Interviewer: A lone phenylalanine sits among the strands of the site on this target, a CheX-like chemotaxis phosphatase domain protein from Thermodesulfobacteriota. The binder is a 66-residue minibinder.

The target sequence is MDLDLQKQIIDSTQAVFDTMLMMPLTPGMSLAEKVYEFKNSISGMLGFAGEIQGMLTIHCPQEVAFAITSALLGMDVDEVDADVKDTVGEMANMILGGIKDGFTEHGVEINLAVPTVLAGRSYRVSGMDDASWTTVPFYLDEGELLVELKLKAPK

The starting binder is MRAARVRRDLDEVRGGEVIVLGDRDGDVLQFIKKEPLGDDDAVQVTVYDPRDISEDDEEFRRALRQ

The predicted pose of the binder on its target:
């Protein structure tokens, strides 16, 4: 498979922030090491299957999630609630949707599942250790978010 | 995109419980296990590929009956 995963992640994430949120966003270099530990954060996880199988995960510090929710809903946000969790799940949907479009342009079809959201003061997210992975950090005034894509061969 | 499927909140899952994530057709895509990590409200979330899980593992087999 000849997919540039870093490019797919960056293109889709920037498109979502440009078109849906109108928020400045600066991509960083793909990470050399996996990040497992998160504090005061919300993570959205969205599985997919088809010609390849995998999972997209977005990790947001809560201040970043608040800013995104505020931009999307047009209201002040200062605590983790259902709106914030829904927003992080929808961000995962929109970002993977753009990646799916990029995959389709390269002749690869996938179908998305349903987002799962975790919020907490301290947590670890790990697993699927034999998958290919790419994680791209993105920088905002409110902090740094991560978009991670894990891929495995079809079942 | 908001799919026609129910969003799942891991905050509502009790520690040690396994959640099955399926696609639109009901095929299992992943298992997610949430468990306590120490004494301070920390949480471990582990994502499993069902192809890596033994058919004998009662914890994951019980989750499939949900």
């Amino acid at each position: 498979m000849d997919l540039d995963l870093q490019k797919q992640i960056i293109d889709s994430t920037q498109a979502v922030f440009d078109t849906m949120l109108m928020m400045p966003l600066t991509p960083g270099m793909s990470l050399a090491e996996k990040v497992y530990e998160f504090k005061n954060s919300i993570s959205g996880m969205l599985g997919f299957a088809g010609e390849i199988q995998g999972m997209l995960t977005i990790h947001c510090p809560q201040e970043v999630a608040f800013a995104i929710t505020s931009a999307l809903l047009g209201m002040d946000v200062d605590e983790v609630d259902a709106d914030v969790k829904d927003t992080v799940g929808e961000m995962a949907n929109m970002i993977l949707g753009g990646i799916k479009d990029g995959f389709t342009e390269h002749g690869v079809e996938i179908n998305l599942a349903v987002p799962t959201v975790l919020a907490g003061r301290s947590y670890r997210v790990s697993g699927m250790d034999d998958a290919s992975w790419t994680t791209v950090p993105f920088y905002l005034d409110e902090g740094e978010l991560l978009v991670e894509l894990k891929l495995k061969a079809p079942k | 995109m908001r799919a026609a499927r129910v969003r799942r909140d891991l905050d509502e899952v009790r520690g040690g419980e396994v959640i099955v994530l399926g696609d639109r057709d009901g095929d299992v895509l992943q298992f997610i296990k949430k468990e306590p990590l120490g004494d301070d409200d920390a949480v471990q979330v582990t994502v499993y590929d069902p192809r890596d899980i033994s058919e004998d593992d009662e914890e994951f087999r019980r989750a499939l009956r949900q």

How does the binder sit there?

Designer: Its first strand pairs with the target backbone at Pro115 and Val117, and its fourth with the stretch from Ser122 to Met128. Its third strand reaches that phenylalanine, Phe48. Every structure and outcome here is computed, and none is measured. Each round is compared with the parent, the best design so far.

Interviewer: What happens with L29Y on the binder?

Designer: Predicted binding is improved. Leu29, in the third strand, lies against the target's Phe48, Ala49 and Ala113. Tyrosine keeps those contacts and adds Leu112, though a backbone hydrogen bond to Gln53 goes. The broad ring probably covers this nonpolar patch more fully. Tyr29 joins the parent.

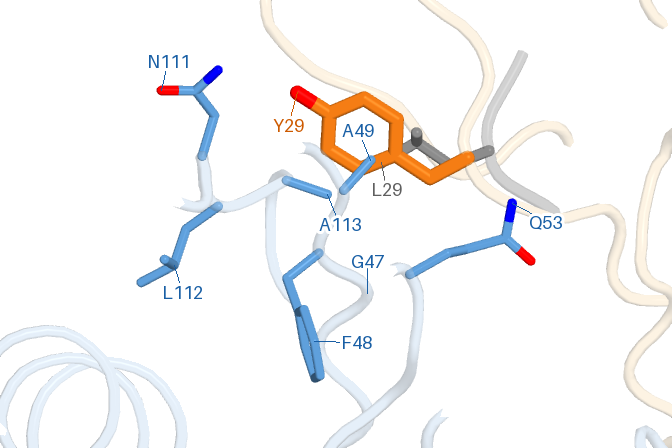
L29Y beside the target's Phe48, Ala49, Leu112 and Ala113, with the old side chain gray, the new one orange and target residues blue. Throughout, dashed lines are the polar contacts of just the one model drawn; the discussion ignores those that don't recur across predictions.

Interviewer: What about A4H with V45K?

Designer: Predicted binding is sharply reduced, and the binder has no reliable placement. Ala4 is a loop residue without lasting target contact, whereas Val45, in the fourth strand, rests on the target's Leu118 and pairs with the backbone of Arg124 and Ser126. Burying a lysine there could be costly, but the swaps are not separated.

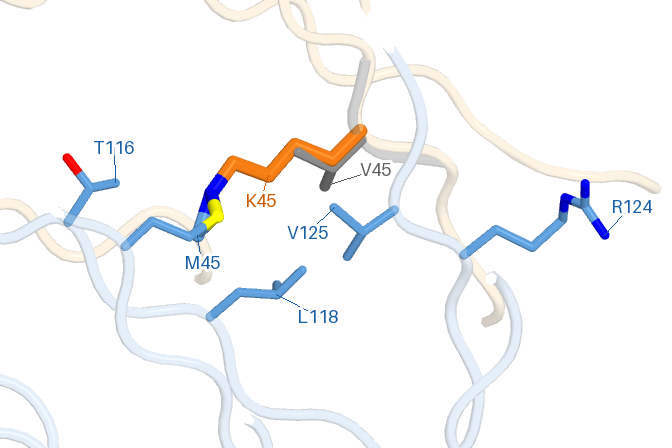
V45K near the target's Met45, Leu118, Arg124 and Val125.

Interviewer: And Q44Y, next door?

Designer: This variant is predicted to bind more weakly. The binder's Gln44 hydrogen-bonds to the target's Arg124 and Ser126. Tyrosine keeps the bond to Ser126 but merely leans against Arg124. A flexible amide seems to suit these polar neighbours better than a ring.

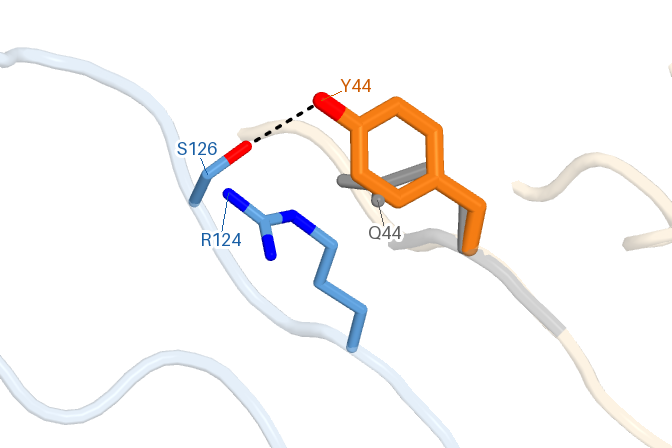
Q44Y with the target's Arg124 and Ser126.

Interviewer: How do D11F and R61L fare together?

Designer: Predicted binding falls steeply, leaving no trustworthy pose. The binder's loop residue Asp11 forms a salt bridge with the target's Lys85 and a hydrogen bond to the backbone of Ala119, and a phenylalanine side chain can do neither. Arg61, in the binder's helix, has no regular target contact, but its loss could affect the fold, so either swap may contribute.

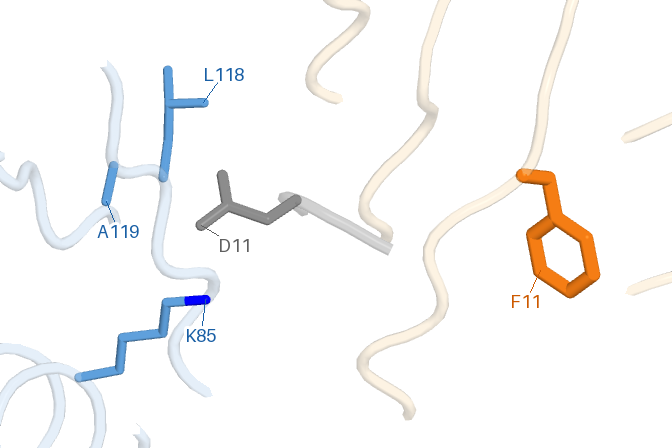
D11F laid onto the earlier design's pose, near the target's Lys85, Leu118 and Ala119.

Interviewer: What does Q30L with V47T do?

Designer: Predicted binding is reduced. In the third strand, Leu30 still meets the target's Met55 and reaches Gly47, but gives up glutamine's contact with Met128 and its hydrogen bond to the Gly54 backbone. In the fourth, Thr47 keeps the strand pairing and adds a bond to the Ser126 backbone, yet also loses side-chain contact with Met128. Poorer cover of that methionine may be the shared cost.

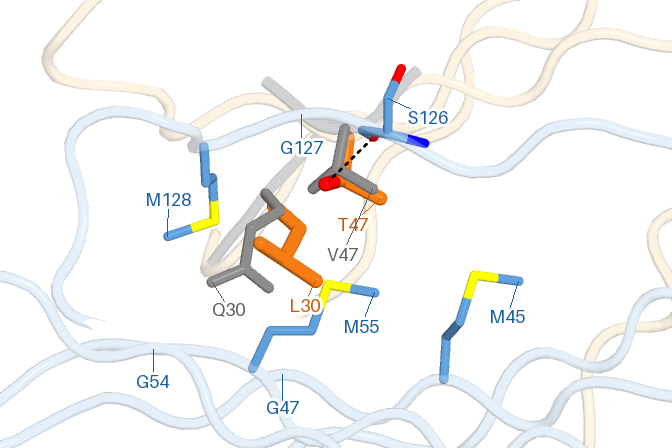
V47T and Q30L around the target's Gly54, Met55, Ser126 and Met128.

Interviewer: What about V6T?

Designer: Predicted binding is essentially unchanged. Val6, in the binder's first strand, sits against the target's Val114, while threonine only grazes Val114 and Pro115. That nonpolar contact apparently matters little, and the parent keeps valine.

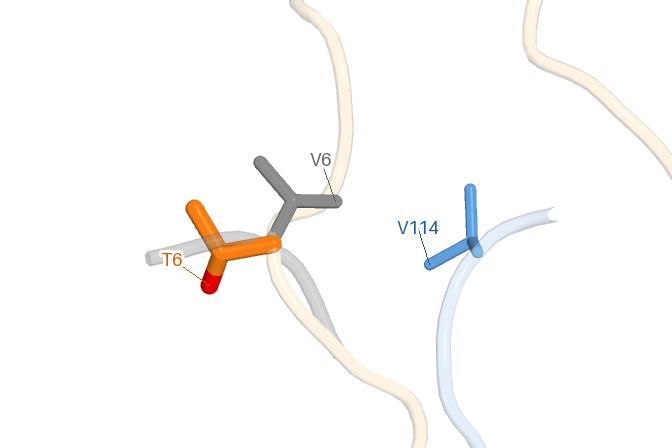
V6T beside the target's Val114.

Interviewer: And Y48R?

Designer: The design is predicted to bind more weakly. Tyr48, in the binder's fourth strand, only brushes the target's Met128, and arginine finds no lasting partner. Elsewhere, the binder's Arg7 leaves Pro115 and its Ile32 leaves the target's Met45. The ring may help hold the binder's shape, but its own contacts don't explain the drop.

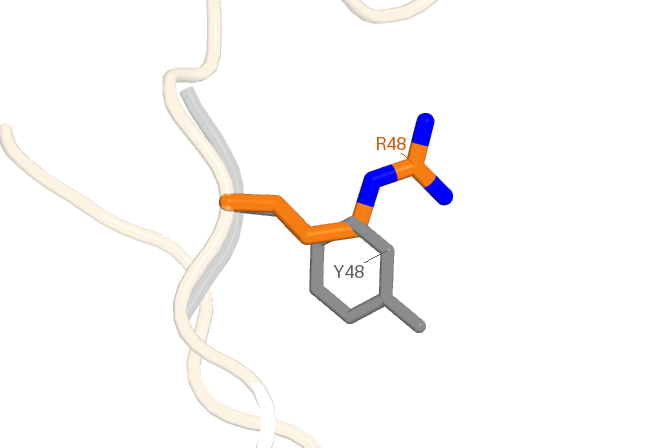
Y48R, with no target residue close enough to be drawn.

Interviewer: What comes of D9E with D52S?

Designer: Predicted binding is greatly reduced, with no dependable docking. In the parent, first-strand Asp9 forms a salt bridge with the target's Lys85, and loop residue Asp52 pairs with Lys152 and Lys155, despite lying near the like-charged Asp130. Serine removes one charge and glutamate moves the other outward. Either could upset these pairings.

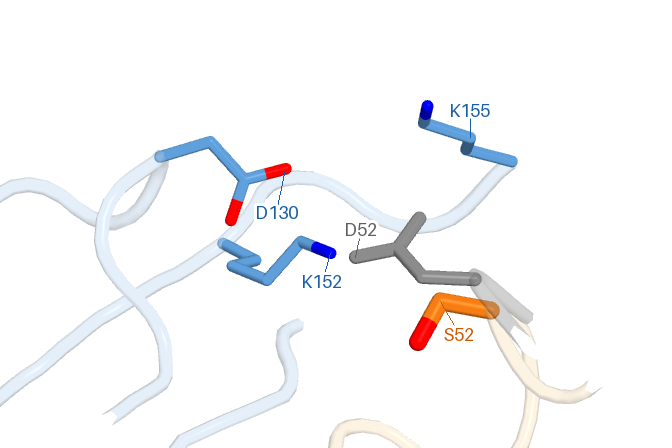
D52S near the target's Asp130, Lys152 and Lys155.

Interviewer: How about R7M with D49T?

Designer: Together they are predicted to bind more weakly. In the first strand, Met7 keeps arginine's packing against the target's Lys85, Asp86, Pro115 and Val117, but not its salt bridge to Asp86. In a binder loop, Thr49 trades a salt bridge to Lys152 for contact with Met128. Packing seems a poor substitute for charge pairing here, though the cost can't be divided between them.

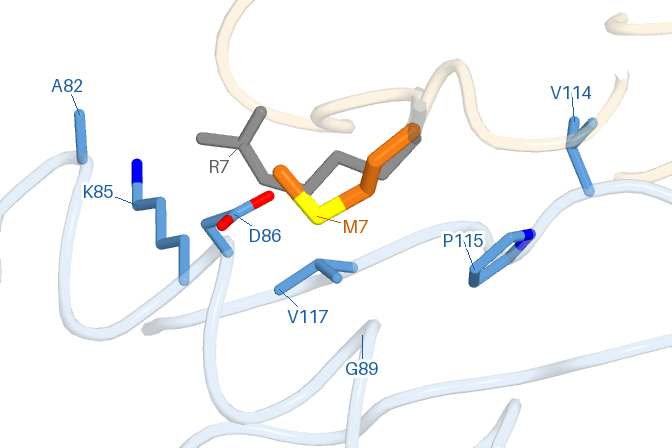
R7M among the target's Lys85, Asp86, Pro115 and Val117.

Interviewer: What does R5P do?

Designer: It leaves predicted binding about the same. Neither arginine nor proline at this binder loop position holds on to the target, and the loop appears to tolerate the stiffer residue. The parent keeps Arg5.

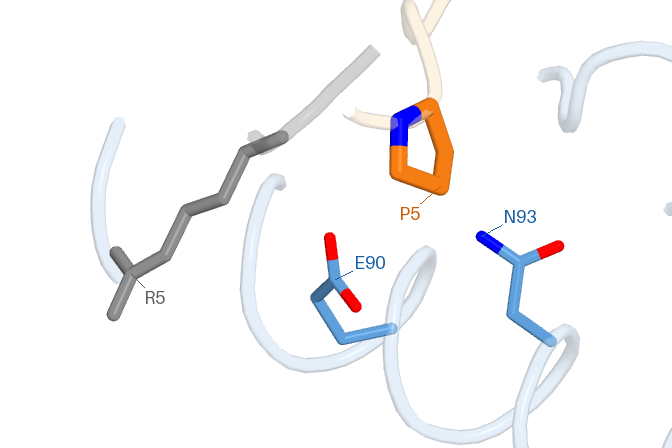
R5P, with the old binder laid onto the new pose, near the target's Glu90 and Asn93.

Interviewer: And Y29K?

Designer: Predicted binding is reduced. The binder's Tyr29 covers the target's Phe48, Ala49, Leu112 and Ala113, while lysine settles on none of them. Leucine and tyrosine both engage this patch, which suggests it favors a nonpolar face over a charged tip.

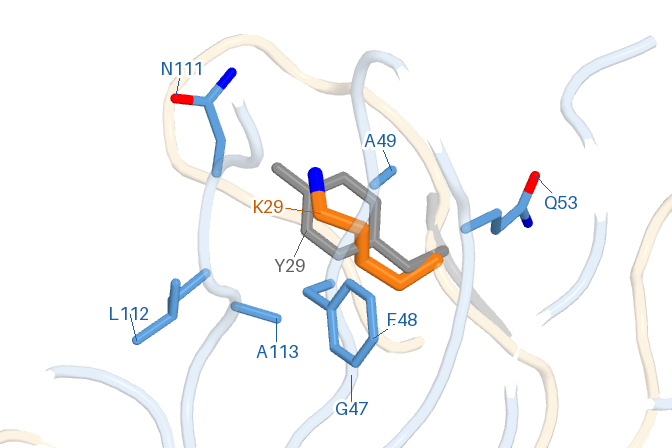
Y29K beside the target's Phe48, Ala49, Leu112 and Ala113.

Interviewer: What if D23N accompanies Y29K?

Designer: That pair is also predicted to bind more weakly than the parent. Lys29 again leaves the patch, and the binder's loop residue 23 only skims the target around Leu112 and Ala113 in either form. The binder's Val28 now meets Phe48 and Ala49, and its Asp27 bonds to Asn111, but these apparently don't replace the ring.

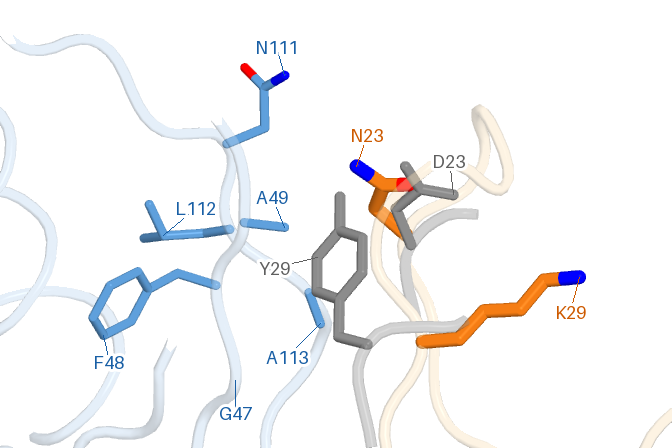
Y29K and D23N near the target's Phe48, Ala49, Asn111 and Ala113.

Interviewer: What about V6T combined with L21V?

Designer: Predicted binding is improved. Thr6 again only grazes the target's Val114 and Pro115. In the second strand, Leu21 presses on Thr116, whereas valine lightly meets Gly47, Ala113 and Thr116. Since V6T alone is neutral, L21V is the likelier source. Valine favors strands and may fit more easily, but the contacts don't explain the gain. Both swaps enter the parent.

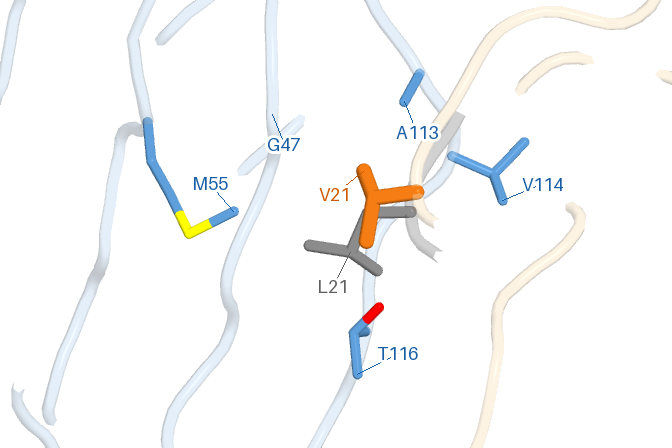
L21V near the target's Gly47, Ala113 and Thr116.

Interviewer: How does V21K with D41E turn out?

Designer: It is predicted to bind far more weakly. Lys21 lies against the target's Thr116, and Glu41, in a binder loop, gains a salt bridge to Arg121, which aspartate hardly reaches. Meanwhile the binder's Arg7 loses its hold on Lys85 and Asp86, salt bridge included. A long charged residue at 21 may disturb the binder's seating, though neither swap is tested alone.

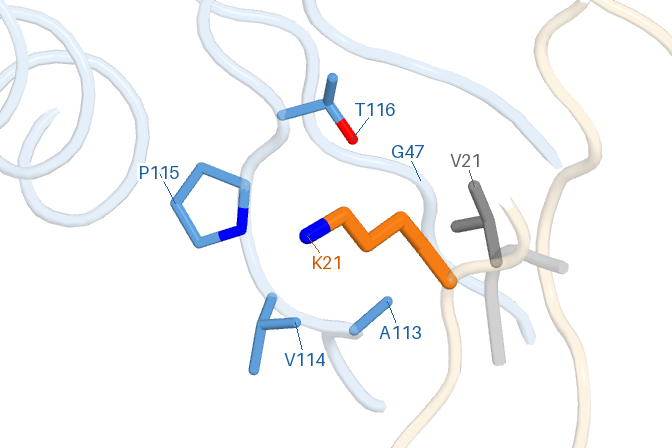
V21K near the target's Ala113, Val114, Pro115 and Thr116.

Interviewer: And G22A?

Designer: Predicted binding shows no real change. Gly22, in the binder's second strand, is in faint contact with the target's Ala113, and alanine extends that to Val114. The methyl group seems to fit without adding much, so glycine stays.

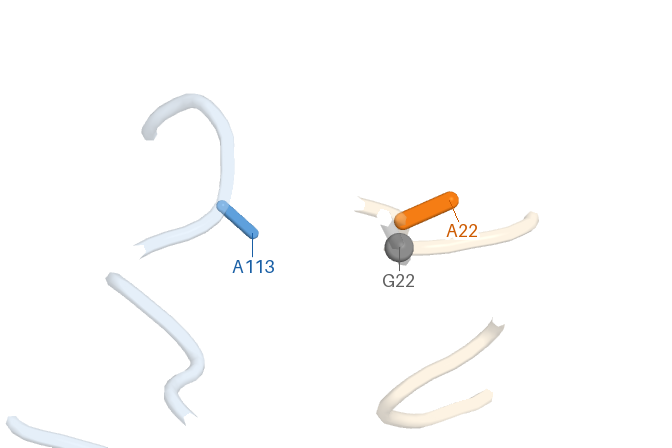
G22A beside the target's Ala113.

Interviewer: What happens with R24E and K34I?

Designer: Predicted binding is greatly improved. Neither old residue has a lasting target contact. Now Glu24, in a loop, brushes the target's Val114, and Ile34, in the third strand, rests on Leu118. The first strand also shifts register: the binder's Thr6 pairs with the backbone of Pro115 and Val117, and its Arg8 moves along to Val117 and Ala119. Isoleucine plausibly helps bury Leu118, but the gain belongs to the pair, and both are kept.

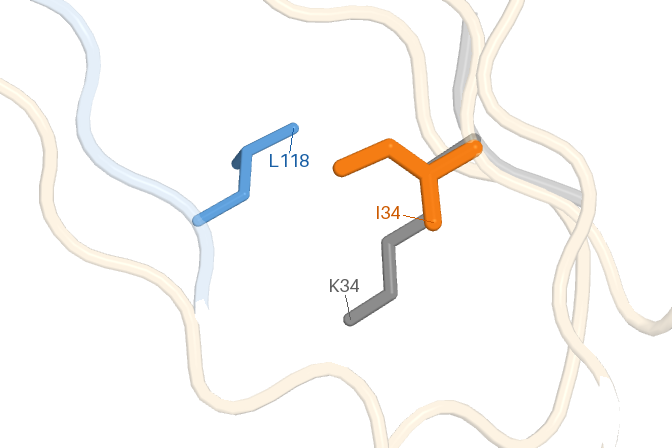
K34I with the target's Leu118.

Interviewer: What about V43I with V47Q?

Designer: Predicted binding is effectively unchanged. Both sit in the binder's fourth strand and keep its backbone pairing, Ile43 with the target's Ser122 and Arg124, and Gln47 with Ser126 and Met128. Glutamine still lies against Met55 and Met128 and adds hydrogen bonds to Thr57 and Lys150. Those may only repay the cost of taking the amide out of water. The parent stays.

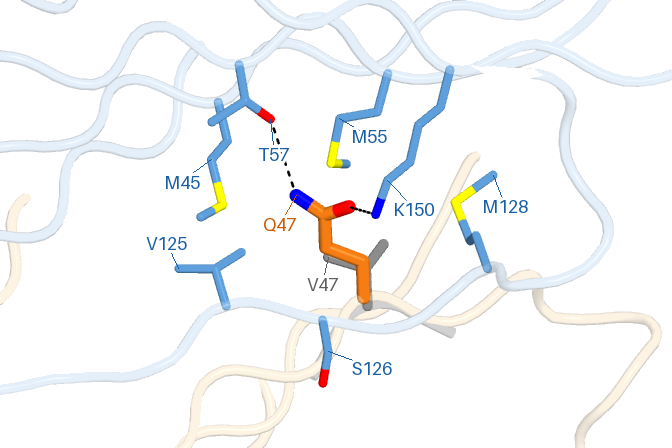
V47Q among the target's Met55, Thr57, Met128 and Lys150.

Interviewer: Which design comes out best overall?

Designer: The one carrying V6T, L21V, R24E, L29Y and K34I. It is predicted to bind far more tightly than the start, with a confidently modelled interface.

Its sequence is MRAARTRRDLDEVRGGEVIVVGDEDGDVYQFIKIEPLGDDDAVQVTVYDPRDISEDDEEFRRALRQ

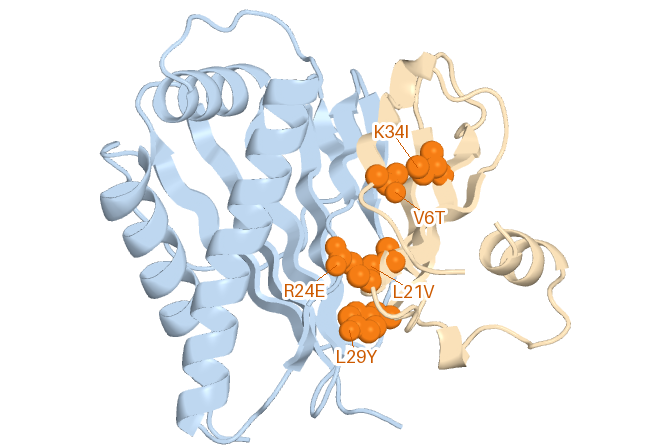
The whole final complex, with the target pale blue, the binder pale orange and side chains that differ from the start as orange spheres.

Interviewer: So what does this target want from a binder?

Designer: The predictions favor backbone pairing along two stretches: binder residues 6 to 10 with the target's Pro115 to Ala119, and binder residues 43 to 47 with Ser122 to Met128. They favor an aromatic ring at binder position 29 over the Phe48 patch, a compact valine at 21, and nonpolar side chains at 34 and 45 against Leu118, with Ile34 supported only alongside Glu24. Position 47 seems to accept valine or glutamine, both of which reach Met55 and Met128.

They also favor keeping the binder's polar partners: Gln44 for Ser126, Gln30 for the Gly54 backbone, Arg7 for Asp86, Asp49 for Lys152, and Asp11, which ends up paired with Arg121. Apart from Gln44, that evidence comes from paired swaps. The predictions argue against lysine at 29, tyrosine at 44 and arginine at 48 and, less certainly, against lysine at 21 or 45 and removing the acids that face the target's lysines.